The target is a VOC family protein from Bacteroidales. Its binding site centres on a loop and adjoining strand with mostly nonpolar side chains, flanked by a tryptophan and several polar and acidic residues.

Target sequence: MRKINHIGIPVQQPVPGEVYNEGMKVYLTDFAQSPNKIEFLRFDKDSWMPEKIQKLAHIAYEVDDLDKELENAKVLLPKTVVNESLTIAFIEEEGIALELMQFN

The binder is an antibody Fv with this starting sequence: VH: QVQLVQSGAEVKKPGASVKVSCKASGYTFTIHYIHWVRQAPGQGLEWMGHINPKYGSAKYNEKFRGKATMTSDTSASTAYMELSSLRSDDTAVYYCAREKNFPPALAYWGQGTTVTVSS VL: DIVMTQSPSTLSASVGDRVTITCKASQDINAFLAWYQQKPGKAPKLLISDADSLQSGVPSRFSGSGSGTEFTLTISSLQPDDFATYFCQQYLEDPWTFGQGTKLEIK

In silico complex, binder last:
């Protein structure tokens, strides 16, 4: 089952409270501090993240089984361990990016 | 320091089974996948699948489904791969490996375990 | 499955040469490509991830480039320690797949 977690919105200008993630080469705001669960993303010029992720808003879902969700999916970002608590992937559905989040 | 240390070489007869171990250290064992990679003599590398140690759930390359069984023991920080019904063409070096965080390329490798199957 | 095809299969070169190894993916893998070096009897060693990011401790004479379906590994000035087999590998989709390898021989 998919449970909506947040909405990611790419931006071109710095946003207050952004923190840099060196691995993904992106500045991120903490969606947990957002009343509307918005994560702003400002990608570095040399980010390796797929263009669809960098340019379009995405819906992020919590999922129970990330490997199952990735079966036969159009994968944009492969399974990536973010930290001790979180593994993510991105897929494409209906022409947009969806983030899938598996909490450990 | 992330380290993966594998069990020693094995010589087996056709029809037997073998269980290769991969002991992990230097990180929290349950937060990363353990991948298994095969290399037959004089051949390239083949990804066999991975296990998520937190859930004990394995995902297999279809080529090895039914041949390989991947398990883990979180209390020992050790992953296992068992090969069943061994044949001579199962002779290979078997590696365990762990991905890095960003991006998840295979940055950490065990030393390899040579399994030889001969009559 | 995504097929990874390397060329050449064998490459002979002299110390100091610039060498280039190519890798083709059967479908678009964006930048989710790694390069590995393997010496006889040793485990593979990750050189480059995300097509062009050099791993810590890898000499700067190694570089990678490409995206989509065509990728290259370049050694700008070949050293004796670079004698090895090189593999590309995609990690976008399961099953992860490797190229067949390029054996680099020093003349």
């Amino acid at each position: 089952m998919r449970k909506i977690n947040h909405i990611g919105i790419p931006v071109q200008q710095p946003v207050p409270g952004e923190v840099y993630n060196e691995g993904m080469k992106v500045y991120l705001t903490d969606f947990a501090q957002s009343p509307n669960k918005i994560e702003f993303l400002r990608f570095d010029k040399d980010s390796w993240m797929p263009e669809k992720i960098q340019k379009l808003a995405h819906i992020a879902y919590e999922v129970d089984d990330l490997d199952k969700e990735l079966e036969n999916a159009k994968v944009l970002l492969p399974k990536t361990v973010v930290n001790e608590s979180l593994t993510i992937a991105f897929i494409e559905e209906e022409g947009i990016a969806l983030e899938l989040m598996q909490f450990n | 320091q992330v380290q993966l240390v594998q069990s020693g070489a094995e010589v087996k007869k056709p029809g037997a089974s073998v269980k290769v171990s991969c002991k992990a250290s230097g990180y929290t064992f349950t937060i990363h996948y353990i991948h298994w990679v095969r290399q037959a003599p004089g051949q390239g590398l083949e990804w066999m699948g991975h296990i998520n140690p937190k859930y004990g759930s394995a995902k297999y390359n279809e080529k090895f489904r039914g041949k390989a069984t991947m398990t883990s023991d979180t209390s020992a920080s050790t992953a296992y791969m068992e090969l069943s019904s061994l044949r001579s063409d199962d002779t290979a070096v078997y590696y365990c490996a762990r991905e890095k965080n960003f991006p998840p390329a295979l940055a950490y490798w065990g030393q390899g375990t040579t399994v030889t199957v001969s009559s | 499955d995504i097929v990874m095809t390397q060329s050449p299969s064998t490459l002979s070169a002299s110390v100091g040469d610039r060498v280039t190894i190519t890798c083709k993916a059967s479908q678009d893998i964006n930048a989710f490509l790694a390069w590995y070096q393997q010496k006889p009897g040793k485990a593979p060693k990750l050189l480059i991830s995300d097509a062009d990011s050099l791993q810590s401790g890898v000499p700067s004479r190694f570089s990678g480039s490409g995206s989509g379906t065509e990728f290259t590994l370049t050694i700008s000035s070949l050293q004796p320690d670079d004698f090895a087999t090189y593999f590309c590998q995609q990690y976008l989709e399961d099953p992860w797949t490797f190229g067949q390898g390029t054996k680099l021989e020093i003349k």

Numbering is sequential along each chain and follows no antibody scheme. Binder residues are marked VH or VL, and unmarked residues belong to the target. All structures and effects on binding are a model's estimates, and none has been measured.

In the starting complex, VH Phe102 of CDR-H3 lies against Gly23, Met24, Trp48, Thr80 and Val82, while VH Asn101 hydrogen bonds to the backbone of Val81. CDR-H2 reaches the target's C-terminus, and the VL loops meet Trp48, Pro50 and the loop around Leu77. Each mutant is compared with the parent sequence, the best design at that point.

The first mutation is VL Phe32 to Tyr, and predicted binding is weaker. In the parent sequence, this CDR-L1 ring touches Trp48, Pro50, Leu77 and Pro78. An added hydroxyl may be unwelcome on so nonpolar a patch, but the mutant cannot be placed reliably on the target, so its contacts offer no explanation.

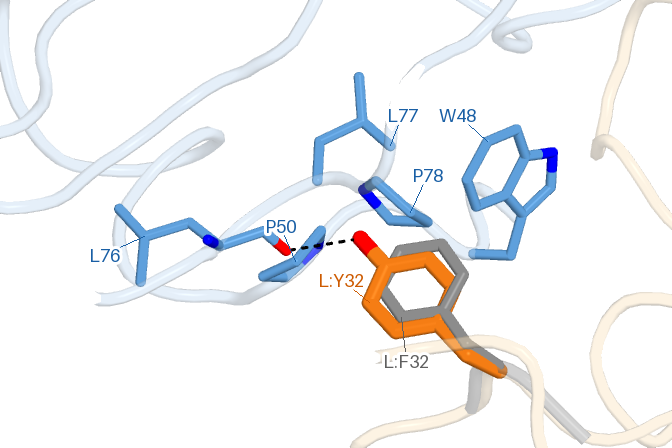
VL Phe32 to Tyr, with the old side chain in gray, the new one in orange, and target residues Trp48, Pro50, Leu76, Leu77 and Pro78 in blue. The close-ups each come from a single predicted structure, whose polar contacts are dashed; a bond that most other predictions lack is treated as absent in the text.

Changing VH Pro104 to Ala, in CDR-H3, gives a poorer predicted binder. Proline rests against Pro78, whereas alanine only grazes Lys79. VL Asp50 gains a hydrogen bond to Trp48, but other VH residues lose packing against Val81, Lys79 and Asp67. The proline ring probably supplies both a contact surface and a constraint on the loop's shape.

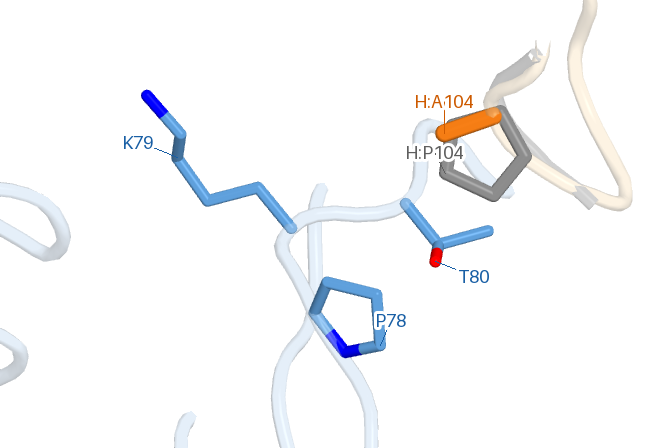
VH Pro104 to Ala, beside target residues Pro78, Lys79 and Thr80.

The neighbouring mutant, VH Pro103 to Tyr, scores far below the parent sequence. The original proline touches Trp48, and with tyrosine the model finds no dependable arrangement of the complex. Extra bulk or a freer backbone could be responsible.

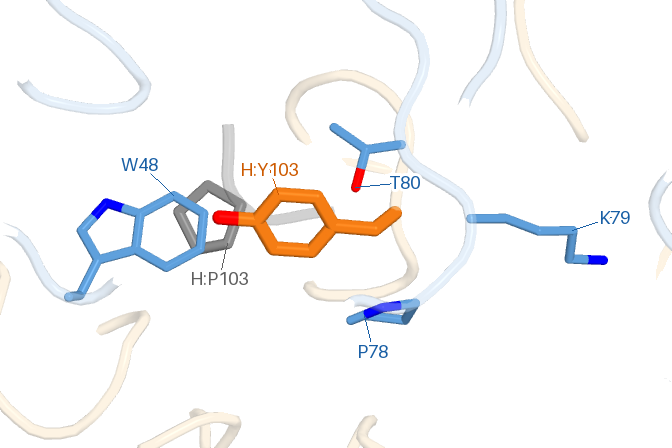
VH Pro103 to Tyr, laid onto the earlier design's pose, with target residues Trp48, Pro78, Lys79 and Thr80.

With VL Leu92 to Met, in CDR-L3, the modelled interaction gets weaker. Both side chains reach Val75, but the mutant loses VH contacts with Val81, Asp67 and Pro78. Exchanging a branched side chain for a flexible one may alter how the whole Fv sits, even though the local contact survives.

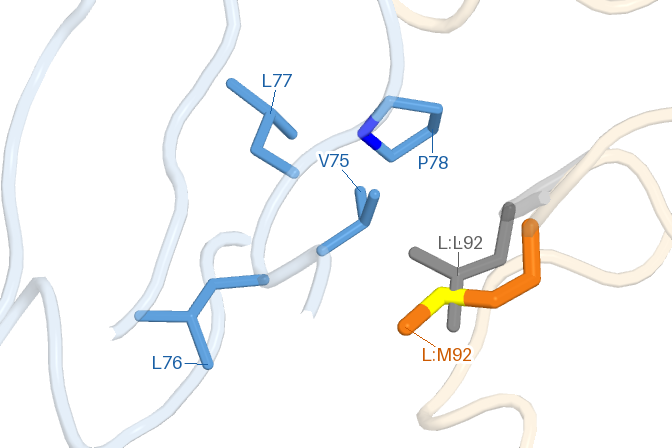
VL Leu92 to Met, alongside target residues Val75 through Pro78.

Mutating VH Pro103 to Leu makes predicted binding much weaker. Leucine could in principle replace proline's nonpolar contact with Trp48, yet the model cannot settle on a bound position. Since aromatic and aliphatic replacements fare alike, proline's compact, rigid shape probably matters more here than hydrophobicity.

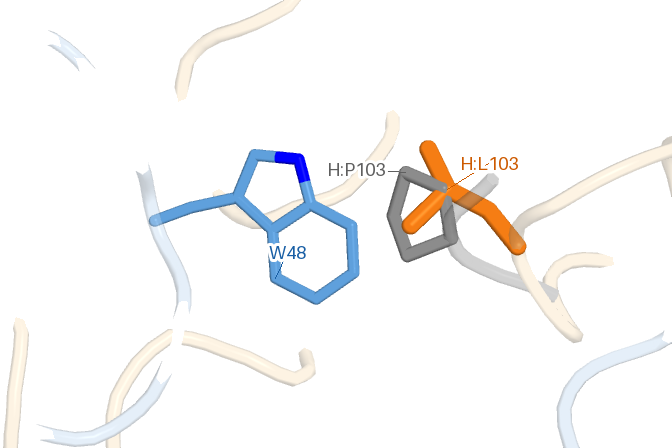
VH Pro103 to Leu, shown with target residue Trp48.

The CDR-H1 mutant VH Tyr33 to Thr scores about level with the parent sequence and is not kept. Tyrosine lies against Lys79 and Val81, while threonine scarcely reaches Lys79. VH His50 also lets go of Lys79, and VH Lys54 loses its packing against Asn104. In apparent compensation, VH Ile31 meets Val81, VH Asn52 hydrogen bonds to Asp67, and VH Tyr55 bonds to the Asp64 backbone.

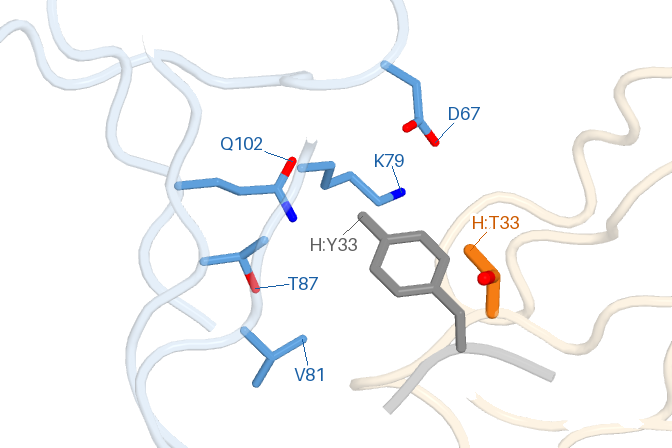
VH Tyr33 to Thr, among target residues including Asp67, Lys79 and Val81.

VL Asp94 to Leu yields a mutant that is less likely to bind, by the model. This CDR-L3 aspartate sits near Asp67, so the mutation removes a possible repulsion. Leucine, however, makes no consistent contact, although VH Tyr33 gains a hydrogen bond to Lys79. With that positive lysine nearby, the negative charge may do more good than harm.

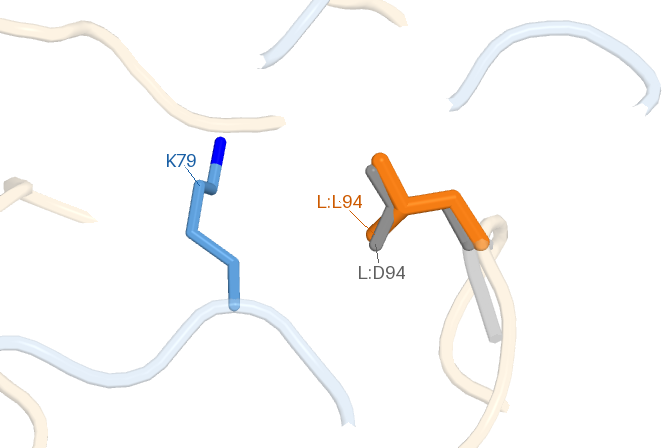
VL Asp94 to Leu, shown with target residue Lys79.

With VH Tyr55 to Arg, in CDR-H2, the modelled interaction gets stronger. Tyrosine hydrogen bonds to the backbone of Phe103, whereas arginine bonds to the backbone of Asp64 and lies along Gln102. Its long side chain and multiple donors suit exposed carbonyls, and its charge may complement this acidic part of the target. The mutant becomes the parent sequence.

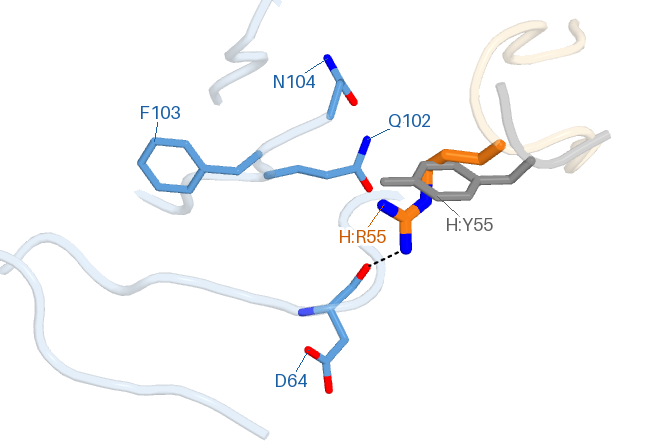
VH Tyr55 to Arg, with target residues Asp64, Gln102, Phe103 and Asn104.

On this background, VH Tyr33 to Leu leaves predicted binding essentially unchanged. The tyrosine now packs only against Val81, and leucine does the same, suggesting that this contact needs no aromatic ring. VH Arg55 gains a hydrogen bond to the Phe103 backbone, while VH His32 loses touch with Val81. The mutation is not carried forward.

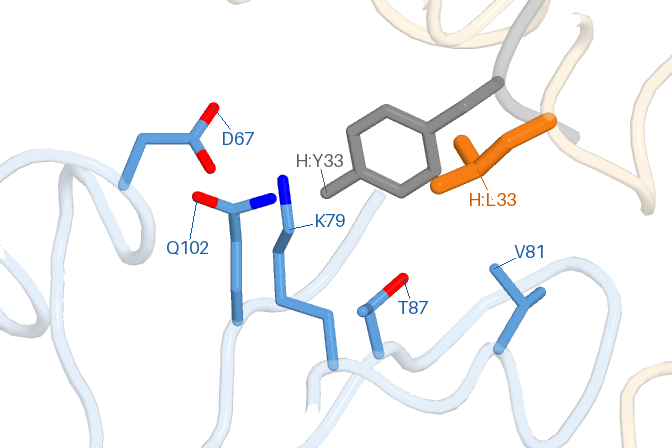
VH Tyr33 to Leu, with target residues including Lys79, Val81 and Thr87.

VL Glu93 to Leu also scores about the same as the parent sequence, which stays as it is. Either residue at this CDR-L3 position touches Val75. The contact probably uses the carbon portion of the side chain and depends little on charge.

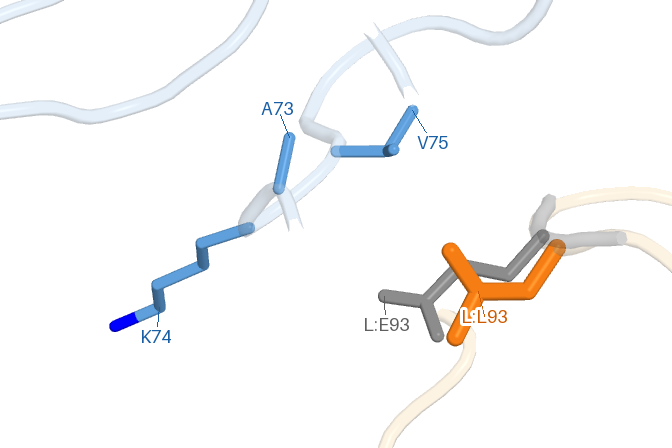
VL Glu93 to Leu, near target residues Ala73, Lys74 and Val75.

The mutant VH Pro104 to Gln is a far poorer predicted binder. Glutamine meets Lys79 and Thr80 instead of Pro78, and Val81 loses both its contact with VH Tyr33 and its backbone hydrogen bond with VH Asn101. As with alanine, the losses spread beyond the mutated position, consistent with proline holding CDR-H3 in place.

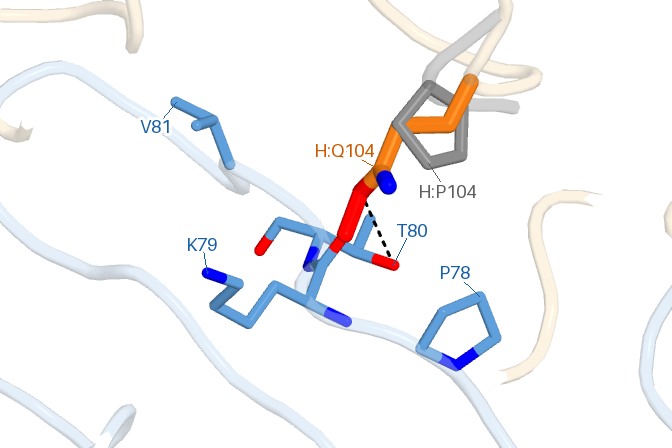
VH Pro104 to Gln, alongside target residues Pro78 through Val81.

For VH Tyr33 to Phe, predicted binding is stronger. Without its hydroxyl, the ring contacts Lys79 as well as Val81. VH Arg55 moves its backbone hydrogen bond from Asp64 to Phe103, while VH His32 and VH His50 lose packing against Val81 and Lys79, respectively. A broad, wholly nonpolar ring may cover the valine and the lysine's carbon chain better than tyrosine or the smaller threonine and leucine. This mutation joins VH Arg55 in the parent sequence.

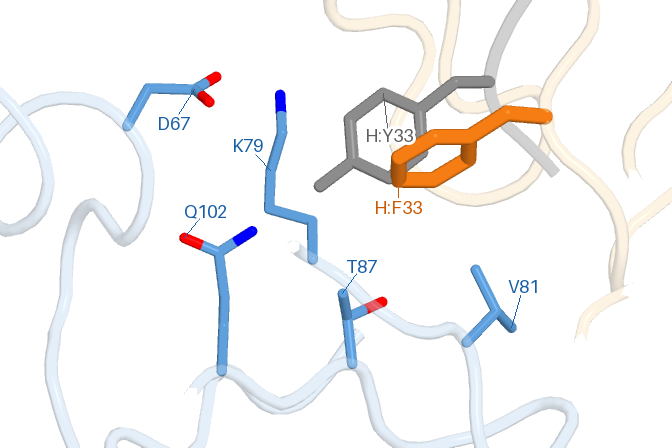
VH Tyr33 to Phe, with target residues Asp67, Lys79, Val81, Thr87 and Gln102.

VL Phe32 to Tyr, repeated in the new parent sequence, scores below it. This time the contacts can be read. Tyrosine retains Pro50, Leu77 and Pro78, touches Leu76 and hydrogen bonds to its backbone, but gives up Trp48. The new bond apparently does not repay the lost aromatic contact.

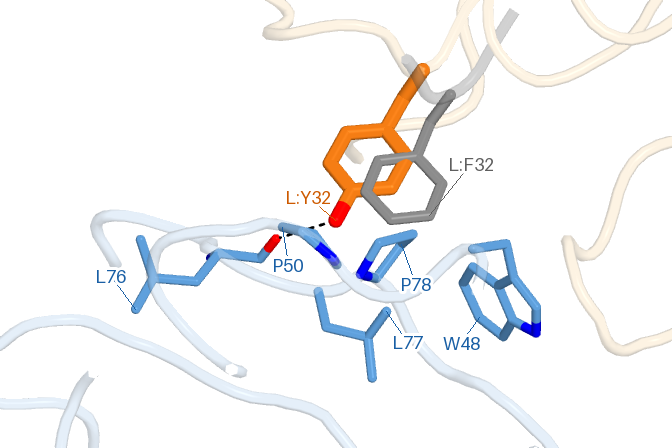
VL Phe32 to Tyr, with target residues Trp48, Pro50 and Leu76 through Pro78.

Changing VL Phe32 to Met weakens the modelled interaction. Methionine keeps Trp48, Pro50 and Pro78 but misses Leu77, and a salt bridge that VL Asp94 makes with Lys79 in this parent sequence is lost. New contacts elsewhere with Glu84, Trp48 and Leu76 do not make up the difference. A slender chain seems to fill this patch less well than a flat ring.

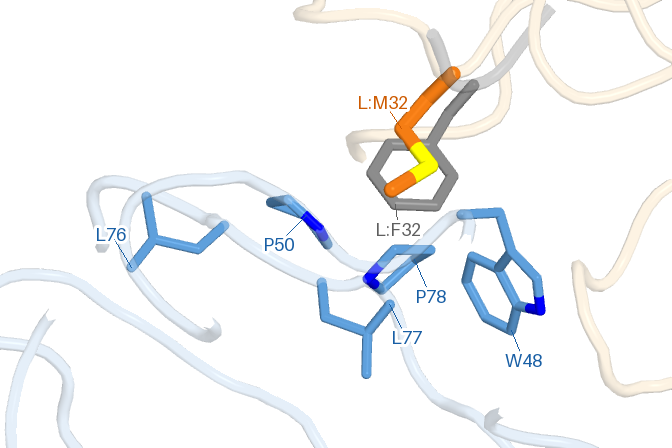
VL Phe32 to Met, beside target residues Trp48, Pro50, Leu77 and Pro78.

VL Phe32 to Arg makes the Fv far less likely to bind, by the model. Arginine hydrogen bonds to the Trp48 backbone but preserves only the ring's packing against Pro78, and VH Pro104 loses its own contact with that residue. Placing a charge on this nonpolar surface probably adds a desolvation cost to the lost packing.

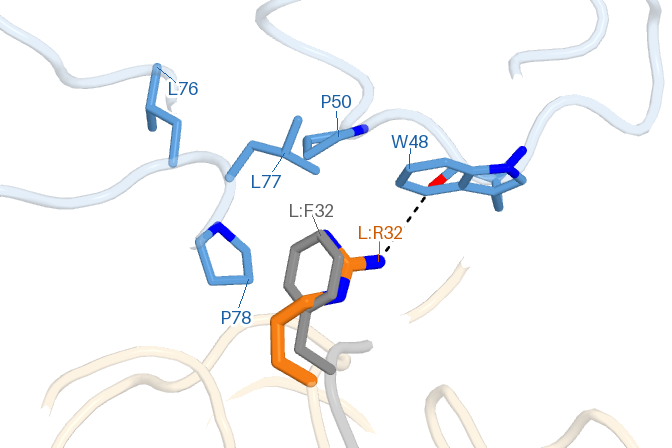
VL Phe32 to Arg, among target residues Trp48, Pro50, Leu76, Leu77 and Pro78.

The best design overall carries VH Tyr55 to Arg and VH Tyr33 to Phe. It is a far better predicted binder than the starting Fv, although the model is only moderately confident of its interface.

Final sequence: VH: QVQLVQSGAEVKKPGASVKVSCKASGYTFTIHFIHWVRQAPGQGLEWMGHINPKRGSAKYNEKFRGKATMTSDTSASTAYMELSSLRSDDTAVYYCAREKNFPPALAYWGQGTTVTVSS VL: DIVMTQSPSTLSASVGDRVTITCKASQDINAFLAWYQQKPGKAPKLLISDADSLQSGVPSRFSGSGSGTEFTLTISSLQPDDFATYFCQQYLEDPWTFGQGTKLEIK

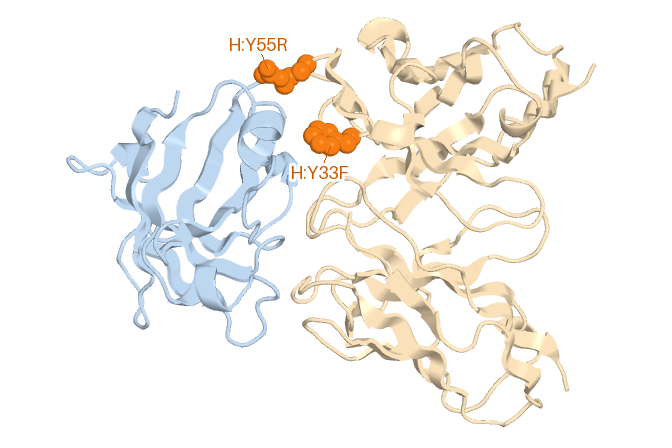
The whole final complex, with the target in pale blue, the binder in pale orange, and the mutated side chains VH Phe33 and VH Arg55 as orange spheres.

Against this target, the predictions favor a closely fitted nonpolar core. Phenylalanine is the preferred residue among those tried at VL position 32, where it spans Trp48, Pro50, Leu77 and Pro78, and at VH position 33, where it covers Lys79 and Val81, though the latter position tolerates smaller residues. VH Pro103 and VH Pro104 supply compact, rigid rings against Trp48 and Pro78, and VL Leu92 offers a branched side chain to Val75. VH Phe102 and VH Asn101 also contact the heart of the site, but no mutation tests them.

Around this core, the predictions favor a long, positive hydrogen bond donor at VH position 55 and an aspartate at VL position 94 within reach of Lys79, while VL position 93 accepts either glutamate or leucine. They disfavor a hydroxyl or a flexible chain at VL position 32 and methionine at VL position 92. Most strongly, they disfavor putting arginine on the Trp48 patch or replacing either CDR-H3 proline with a larger residue.